Q: The target is an Asp23/Gls24 family envelope stress response protein from Pseudonocardiaceae: MEPAEHVEPAERVEAALLAHPSVARLHGGFASYLPGRRVDGVRLTDRTAVSVVLRAGRPIPEVVEELRAAVREVAGPAPVDITVADLEDL

The starting nanobody is: QVQLVESGGGLVQAGGSLRLSCAASGFTSGPPGLAWFRRAPGKEREFVAAIVVKYGFAFYTDSVKGRFTISRDHAKNTVSLQMNSLRPEDTAVYYCATRERRDGPSYWGQGTRVTVSA

A model of the two together, with the target as the first chain:
Amino acid sequence: MEPAEHVEPAERVEAALLAHPSVARLHGGFASYLPGRRVDGVRLTDRTAVSVVLRAGRPIPEVVEELRAAVREVAGPAPVDITVADLEDL
Amino acid sequence: QVQLVESGGGLVQAGGSLRLSCAASGFTSGPPGLAWFRRAPGKEREFVAAIVVKYGFAFYTDSVKGRFTISRDHAKNTVSLQMNSLRPEDTAVYYCATRERRDGPSYWGQGTRVTVSA
Repeated sequence: MEPAEHVEPAERVEAALLAHPSVARLHGGFASYLPGRRVDGVRLTDRTAVSVVLRAGRPIPEVVEELRAAVREVAGPAPVDITVADLEDL
Repeated sequence: QVQLVESGGGLVQAGGSLRLSCAASGFTSGPPGLAWFRRAPGKEREFVAAIVVKYGFAFYTDSVKGRFTISRDHAKNTVSLQMNSLRPEDTAVYYCATRERRDGPSYWGQGTRVTVSA
């Protein structure tokens, strides 16, 4: 636990996605704008929208469900929309 | 350079427990997270668990929820996977994986073998 640390919800989502080794990067089709910071590929409204580029080598539906679970763990029960914007060869 | 070394594998009977460790070194900055994958004989590598290093949040594949716990020891720069109530289908080589930075390549350890006998 990290008491006293202020962590924006979009930063938590970004970190959870980047913790998964099948995620190559977040995709900049949209973003969240924070004080002094931009988080590409995350939009938080009444839904959590994320856009990622995935590394090839695993079935996309399995990776997407793993990412959905990760986002719900860090951002709560809001519906999660995941876009796979591109697939990067290994 | 970045190195990941897994340890703690072995042979255990069903219902038993094992604790795997992943020691990470060679990072120029803190990694965003660390994940465990496993590969059973004749199968593809599958995701097991991951932890978001900065915040300590963890997430798991459904088949291990409630039985496995991933945790981090920040002082030792290690990540552990506590595996309880082991089943024969948990038999696999377990790998830890991470990335040095947000847009960098993924790094994998050499793996540690876990065998769960009936």

Where do they meet?

A: Numbering each chain sequentially, the binder's CDR2 lies against target helices around A15 and V74. Binder A35, F37, A97 and W108 surround target P21, while CDR3 hydrogen-bonds to the nearby backbone. All structures and outcomes here are computed, with no experiments behind them.

Q: What does Y55→F do in CDR2?

A: Y55 rests on target V7 and A15. Predicted affinity is lower, and the mutant cannot be placed reliably. The hydroxyl may matter, though no hydrogen bond explains why.

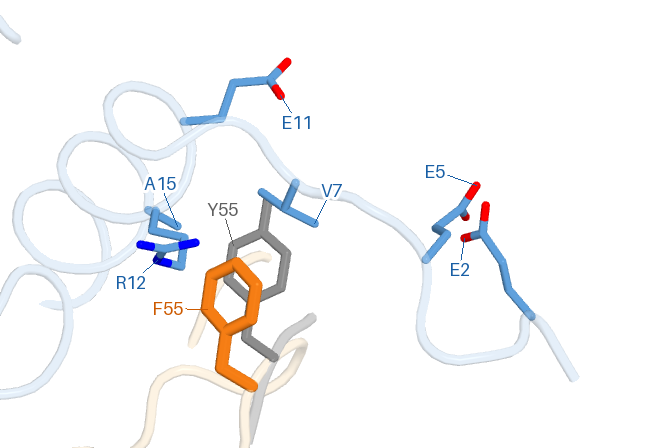
Y55→F, old side chain gray and new orange, with target residues including V7 and A15 in blue. Each close-up shows one of several predicted models, with close polar atoms joined by dashes; the text counts only contacts that most of the models share.

Q: And S29→G/F57→W/D103→Y?

A: In CDR1, S29 has no stable contact; F57 in CDR2 meets target R12 and V74; D103 in CDR3 grazes target A24. The combination is predicted to be beneficial and becomes the best design so far. W57 additionally reaches target A4 and V7, Y103 meets target R25, and G29 stays uninvolved. Added aromatic surface probably helps, but no mutation is isolated.

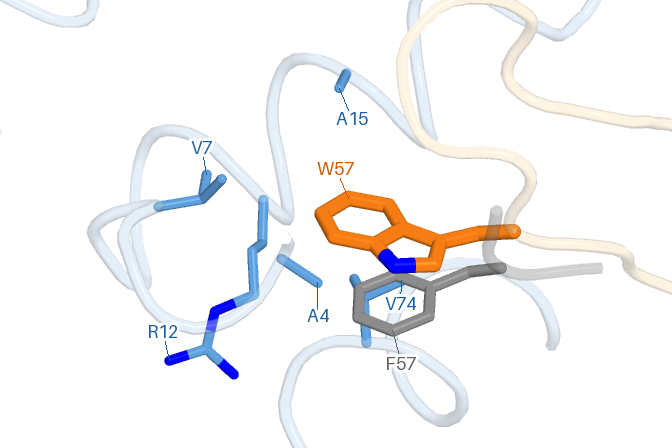
F57→W beside target A4, V7, R12 and V74.

Q: What about R102→K in CDR3?

A: R102 forms a salt bridge with target E14, touches target L18 and sits near the like-charged target R37. The mutation is predicted to be neutral and is not kept. Lysine preserves all three relationships, which may explain this, though binder Y55 leaves target A15.

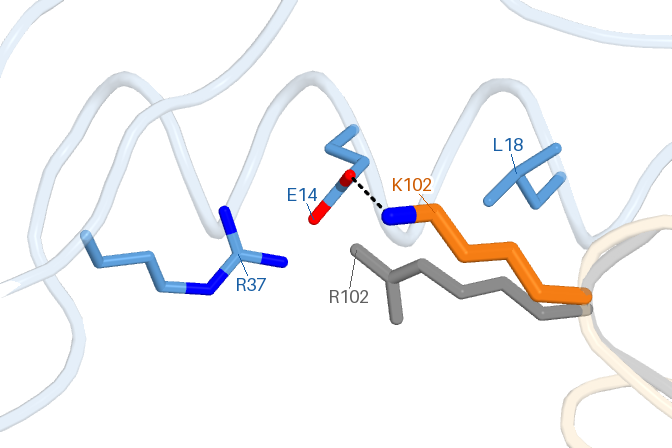
R102→K beside target E14, L18 and R37.

Q: And P32→A/R102→K?

A: P32 in CDR1 brushes target L18 and A19, while R102 pairs with target E14. Predicted affinity is essentially unchanged, so neither is adopted. A32 settles against target L18 and K102 keeps the salt bridge, apparently an even exchange.

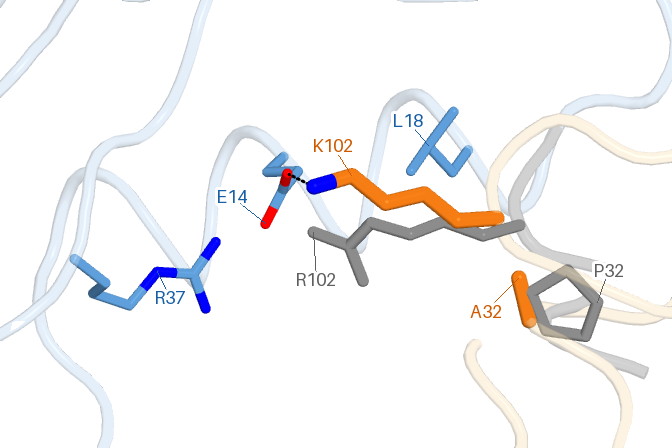
P32→A/R102→K with target E14, L18 and R37.

Q: What about R101→G/R102→K?

A: R101 in CDR3 has no lasting contact, unlike the salt-bridged R102. This pair is predicted to be advantageous, and both carry forward. G101 also lacks a partner and K102 retains the bridge. Binder R99 now leans on target L18 but loses its bond to target H20, and Y103 loosens from target R25. Since lysine alone is neutral, glycine likely makes the difference, perhaps through loop flexibility or reduced positive charge.

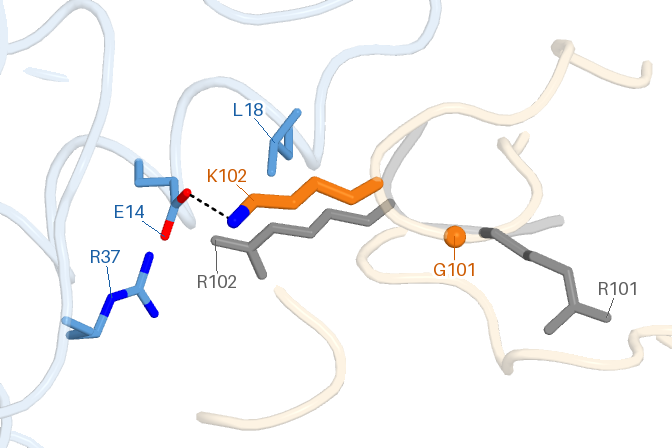
R101→G/R102→K with target E14, L18 and R37.

Q: How does L34→G fare in CDR1?

A: L34 only skims target A19. The mutation is predicted to be deleterious. G34 makes no stable contact and W57 loses target V7, although R99 gains backbone hydrogen bonds. Leucine may support the nanobody's own fold.

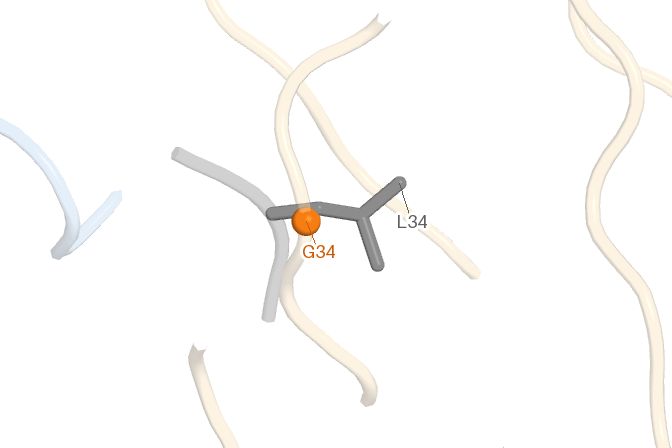
L34→G, with no target residue close enough to draw.

Q: And A97→R, at the base of CDR3?

A: A97 sits against target P21. Predicted affinity is lower. Arginine still touches that proline, but binder S106 loses its hydrogen bond to target R55, despite gains elsewhere. A long, positive side chain may fit poorly so near target arginines.

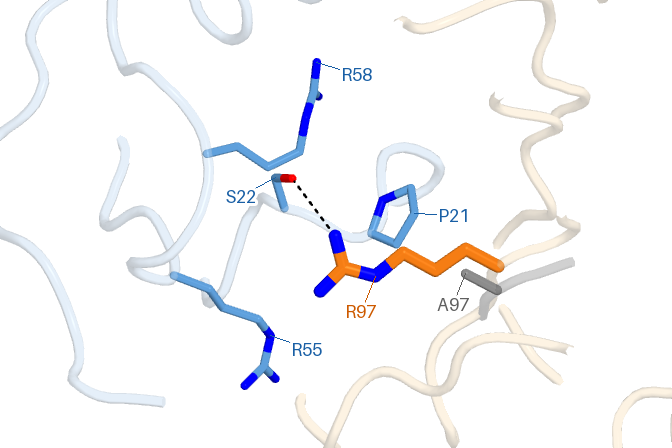
A97→R near target P21, R55 and R58.

Q: What about W57→L/A58→H/P105→Y?

A: W57 covers target A4, V7, R12 and V74; its neighbor A58 grazes target E73; P105 in CDR3 brushes target R55. The set is predicted to be severely damaging. No dependable binding arrangement emerges, so contacts cannot apportion the blame.

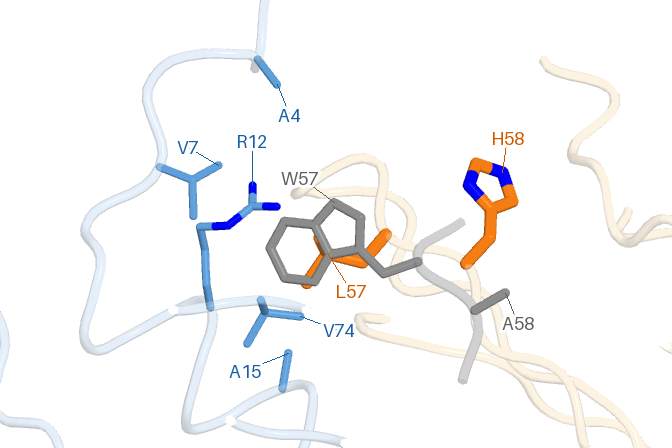
W57→L/A58→H with target A4, V7, R12 and V74.

Q: What happens with R99→Y in CDR3?

A: R99 touches target L18 and hydrogen-bonds to the backbone of target V23 and A24. Predicted affinity is far lower, and the mutant's placement is uncertain. Tyrosine presumably cannot replace arginine's ability to donate hydrogen bonds to several carbonyls at once.

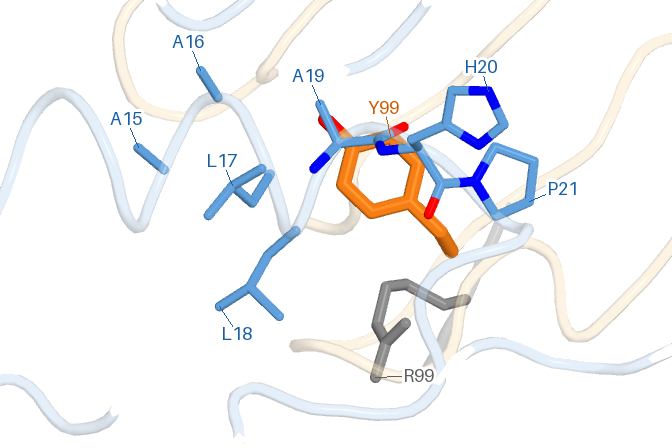
R99→Y laid onto the earlier design's pose, near target L18, H20 and P21.

Q: And G56→H in CDR2?

A: G56 has no persistent target contact. Histidine is predicted to be deleterious. It finds no partner either, and binder F47 loses target H20, although binder K65 gains a salt bridge with target E73. The loop may need glycine's backbone freedom.

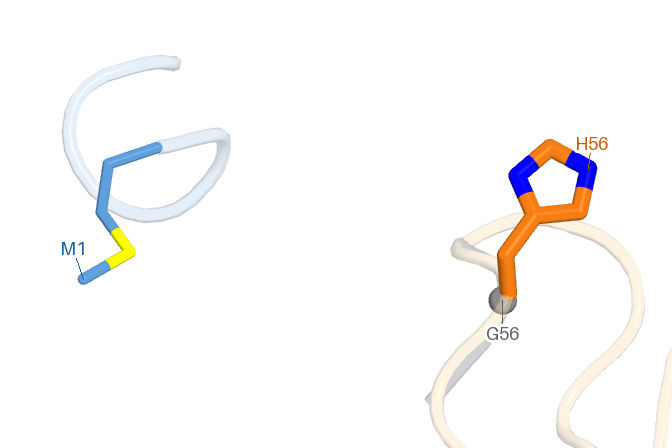
G56→H near target M1.

Q: What about K54→Y/A97→L/S106→Y?

A: K54 in CDR2 skims target M1 and E2, and A97 meets target P21. S106 in CDR3 hydrogen-bonds to that proline's backbone and to target R55. Predicted affinity is much lower. Y54 has no stable contact, L97 stays on the proline, and Y106 touches both of serine's partners without those bonds. Two enlarged side chains may crowd the proline, but their effects are not separated.

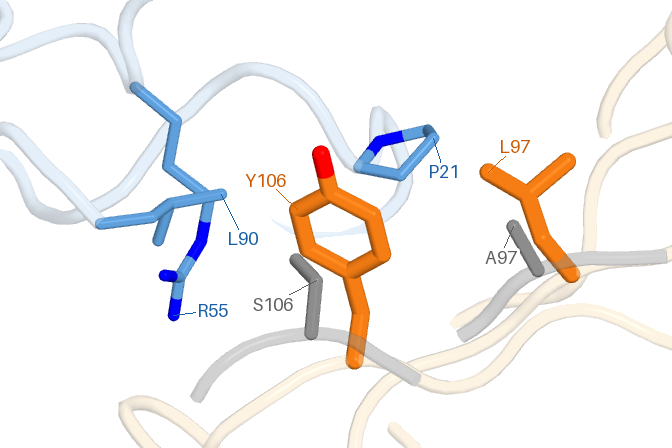
A97→L/S106→Y with target P21, R55 and L90.

Q: And G56→M?

A: Again, the glycine has no steady partner. This mutation is predicted to be strongly deleterious. Methionine gains no contact, and binder F47 again loses target H20. Similar behavior from two different side chains suggests a backbone requirement.

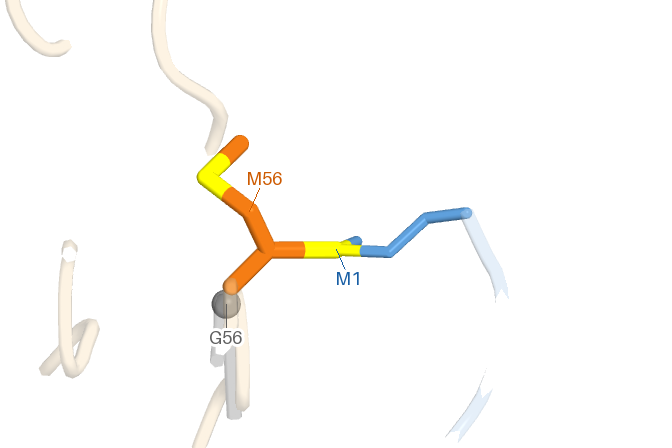
G56→M near target M1.

Q: What does W57→F/Y103→D do?

A: It restores the starting residues where W57 spans target A4, V7, R12 and V74, and Y103 now just brushes target R25. Predicted affinity is lower. F57 misses target A4 and V7, D103 only grazes target A24 and R25, and binder F59 loses target E73. This supports the aromatic pair's value without distinguishing its members.

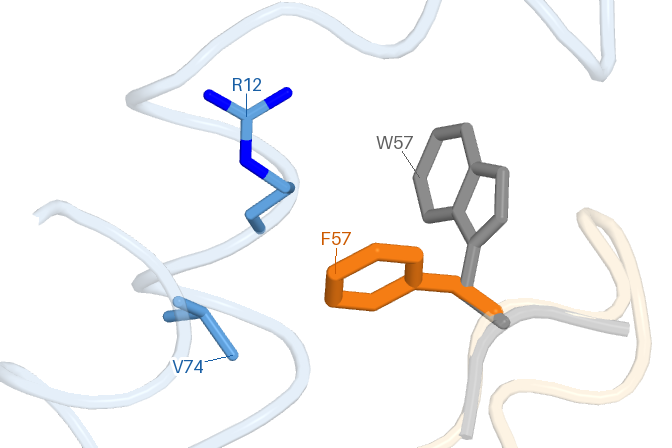
W57→F near target R12 and V74, with the old binder laid onto the new pose.

Q: How about G33→K in CDR1?

A: G33 lies just within reach of target A19. Lysine is predicted to be highly damaging, and no reliable complex emerges. There may be too little room for a long, charged side chain against this nonpolar patch.

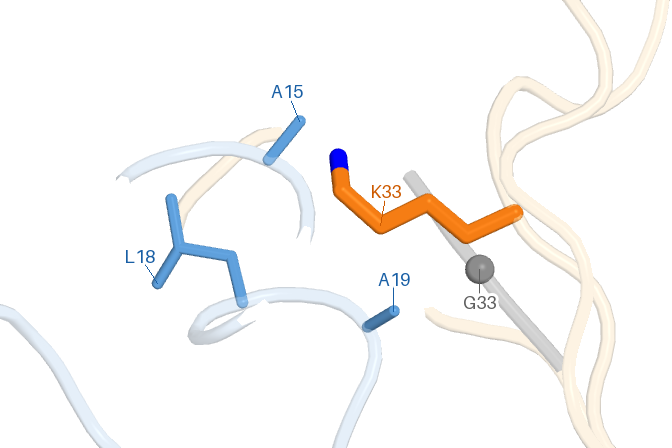
G33→K near target A15, L18 and A19.

Q: And F59→W/K102→F?

A: F59 in CDR2 contacts target A16, A70, E73 and V74, while K102 pairs with target E14. The mutant is predicted to be tolerated, with no clear gain, and is set aside. W59 adds target A19 and A69 but loses V74; F102 keeps target L18 without the salt bridge or the repulsion from target R37. These changes may offset one another.

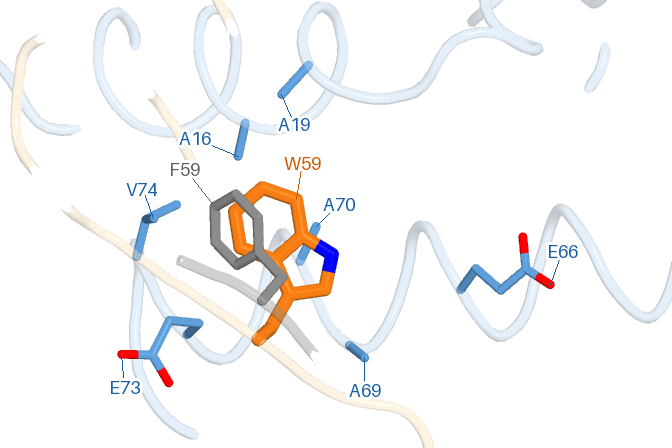
F59→W among target A16, A19, A69, A70 and E73.

Q: What about S106→L?

A: Serine hydrogen-bonds to target R55 and the backbone of target P21. Predicted affinity is higher, making this the best design so far. Leucine nestles against both residues, R99 regains backbone bonds to target L18 and H20, and F59 trades target A16, E73 and V74 for A19. Nonpolar packing seems to outweigh serine's bonds. The earlier tyrosine may be too bulky, or hampered by its companion mutations.

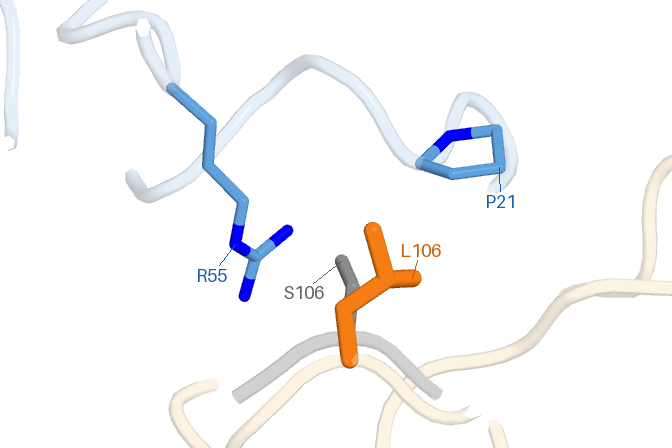
S106→L beside target P21 and R55.

Q: And W57→L/K102→I?

A: W57 covers target A4, V7, R12 and V74, and K102 engages target E14 and L18. Predicted affinity is far lower. L57 retains only target V74 and I102 only target L18, while binder P32, F37 and F47 also shed contacts. Since the F102 mutant tolerates losing the salt bridge, the missing tryptophan is the likelier cause, though it is not isolated.

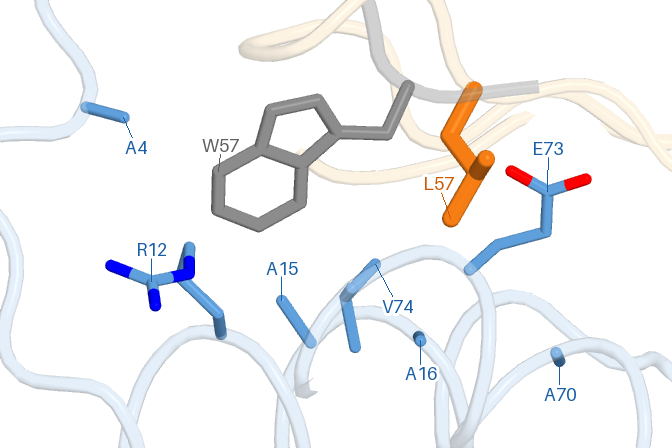
W57→L near target A4, R12 and V74.

Q: Which design is best overall?

A: It carries S29→G/F57→W/R101→G/R102→K/D103→Y/S106→L. Its predicted affinity is far higher than the starting design's, with moderate confidence in the modelled interface. Its sequence is: QVQLVESGGGLVQAGGSLRLSCAASGFTGGPPGLAWFRRAPGKEREFVAAIVVKYGWAFYTDSVKGRFTISRDHAKNTVSLQMNSLRPEDTAVYYCATREGKYGPLYWGQGTRVTVSA

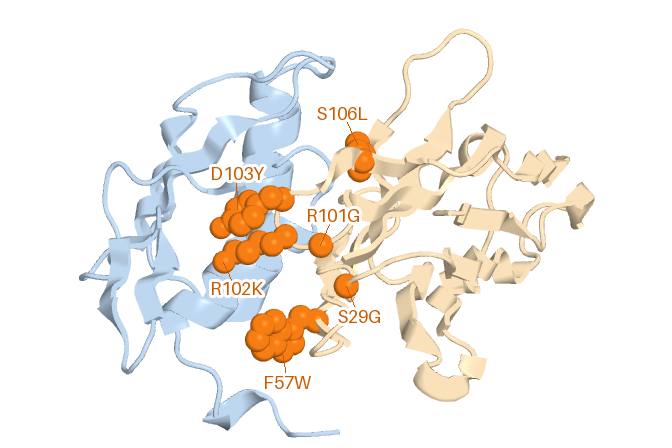
The final complex, target pale blue and binder pale orange, with side chains that differ from the start as orange spheres.

Q: What does this target want from a binder?

A: The predictions favor arginine at binder position 99, bonding to the target backbone between L18 and A24. Around target P21 they favor nonpolar packing, with a small A97, aromatic F37 and leucine at 106. Tryptophan at 57, spanning target A4, V7, R12 and V74, is favored together with Y103 against target R25, and position 55 prefers tyrosine to phenylalanine. At 102, either lysine or arginine can pair with target E14, and glycine at 101 is favored alongside the lysine.

They disfavor arginine at 97, combinations that shrink W57, large side chains at G33 or G56, and removing L34's side chain. Those last three positions hardly touch the target, so sparse contact does not mean a residue is free to change.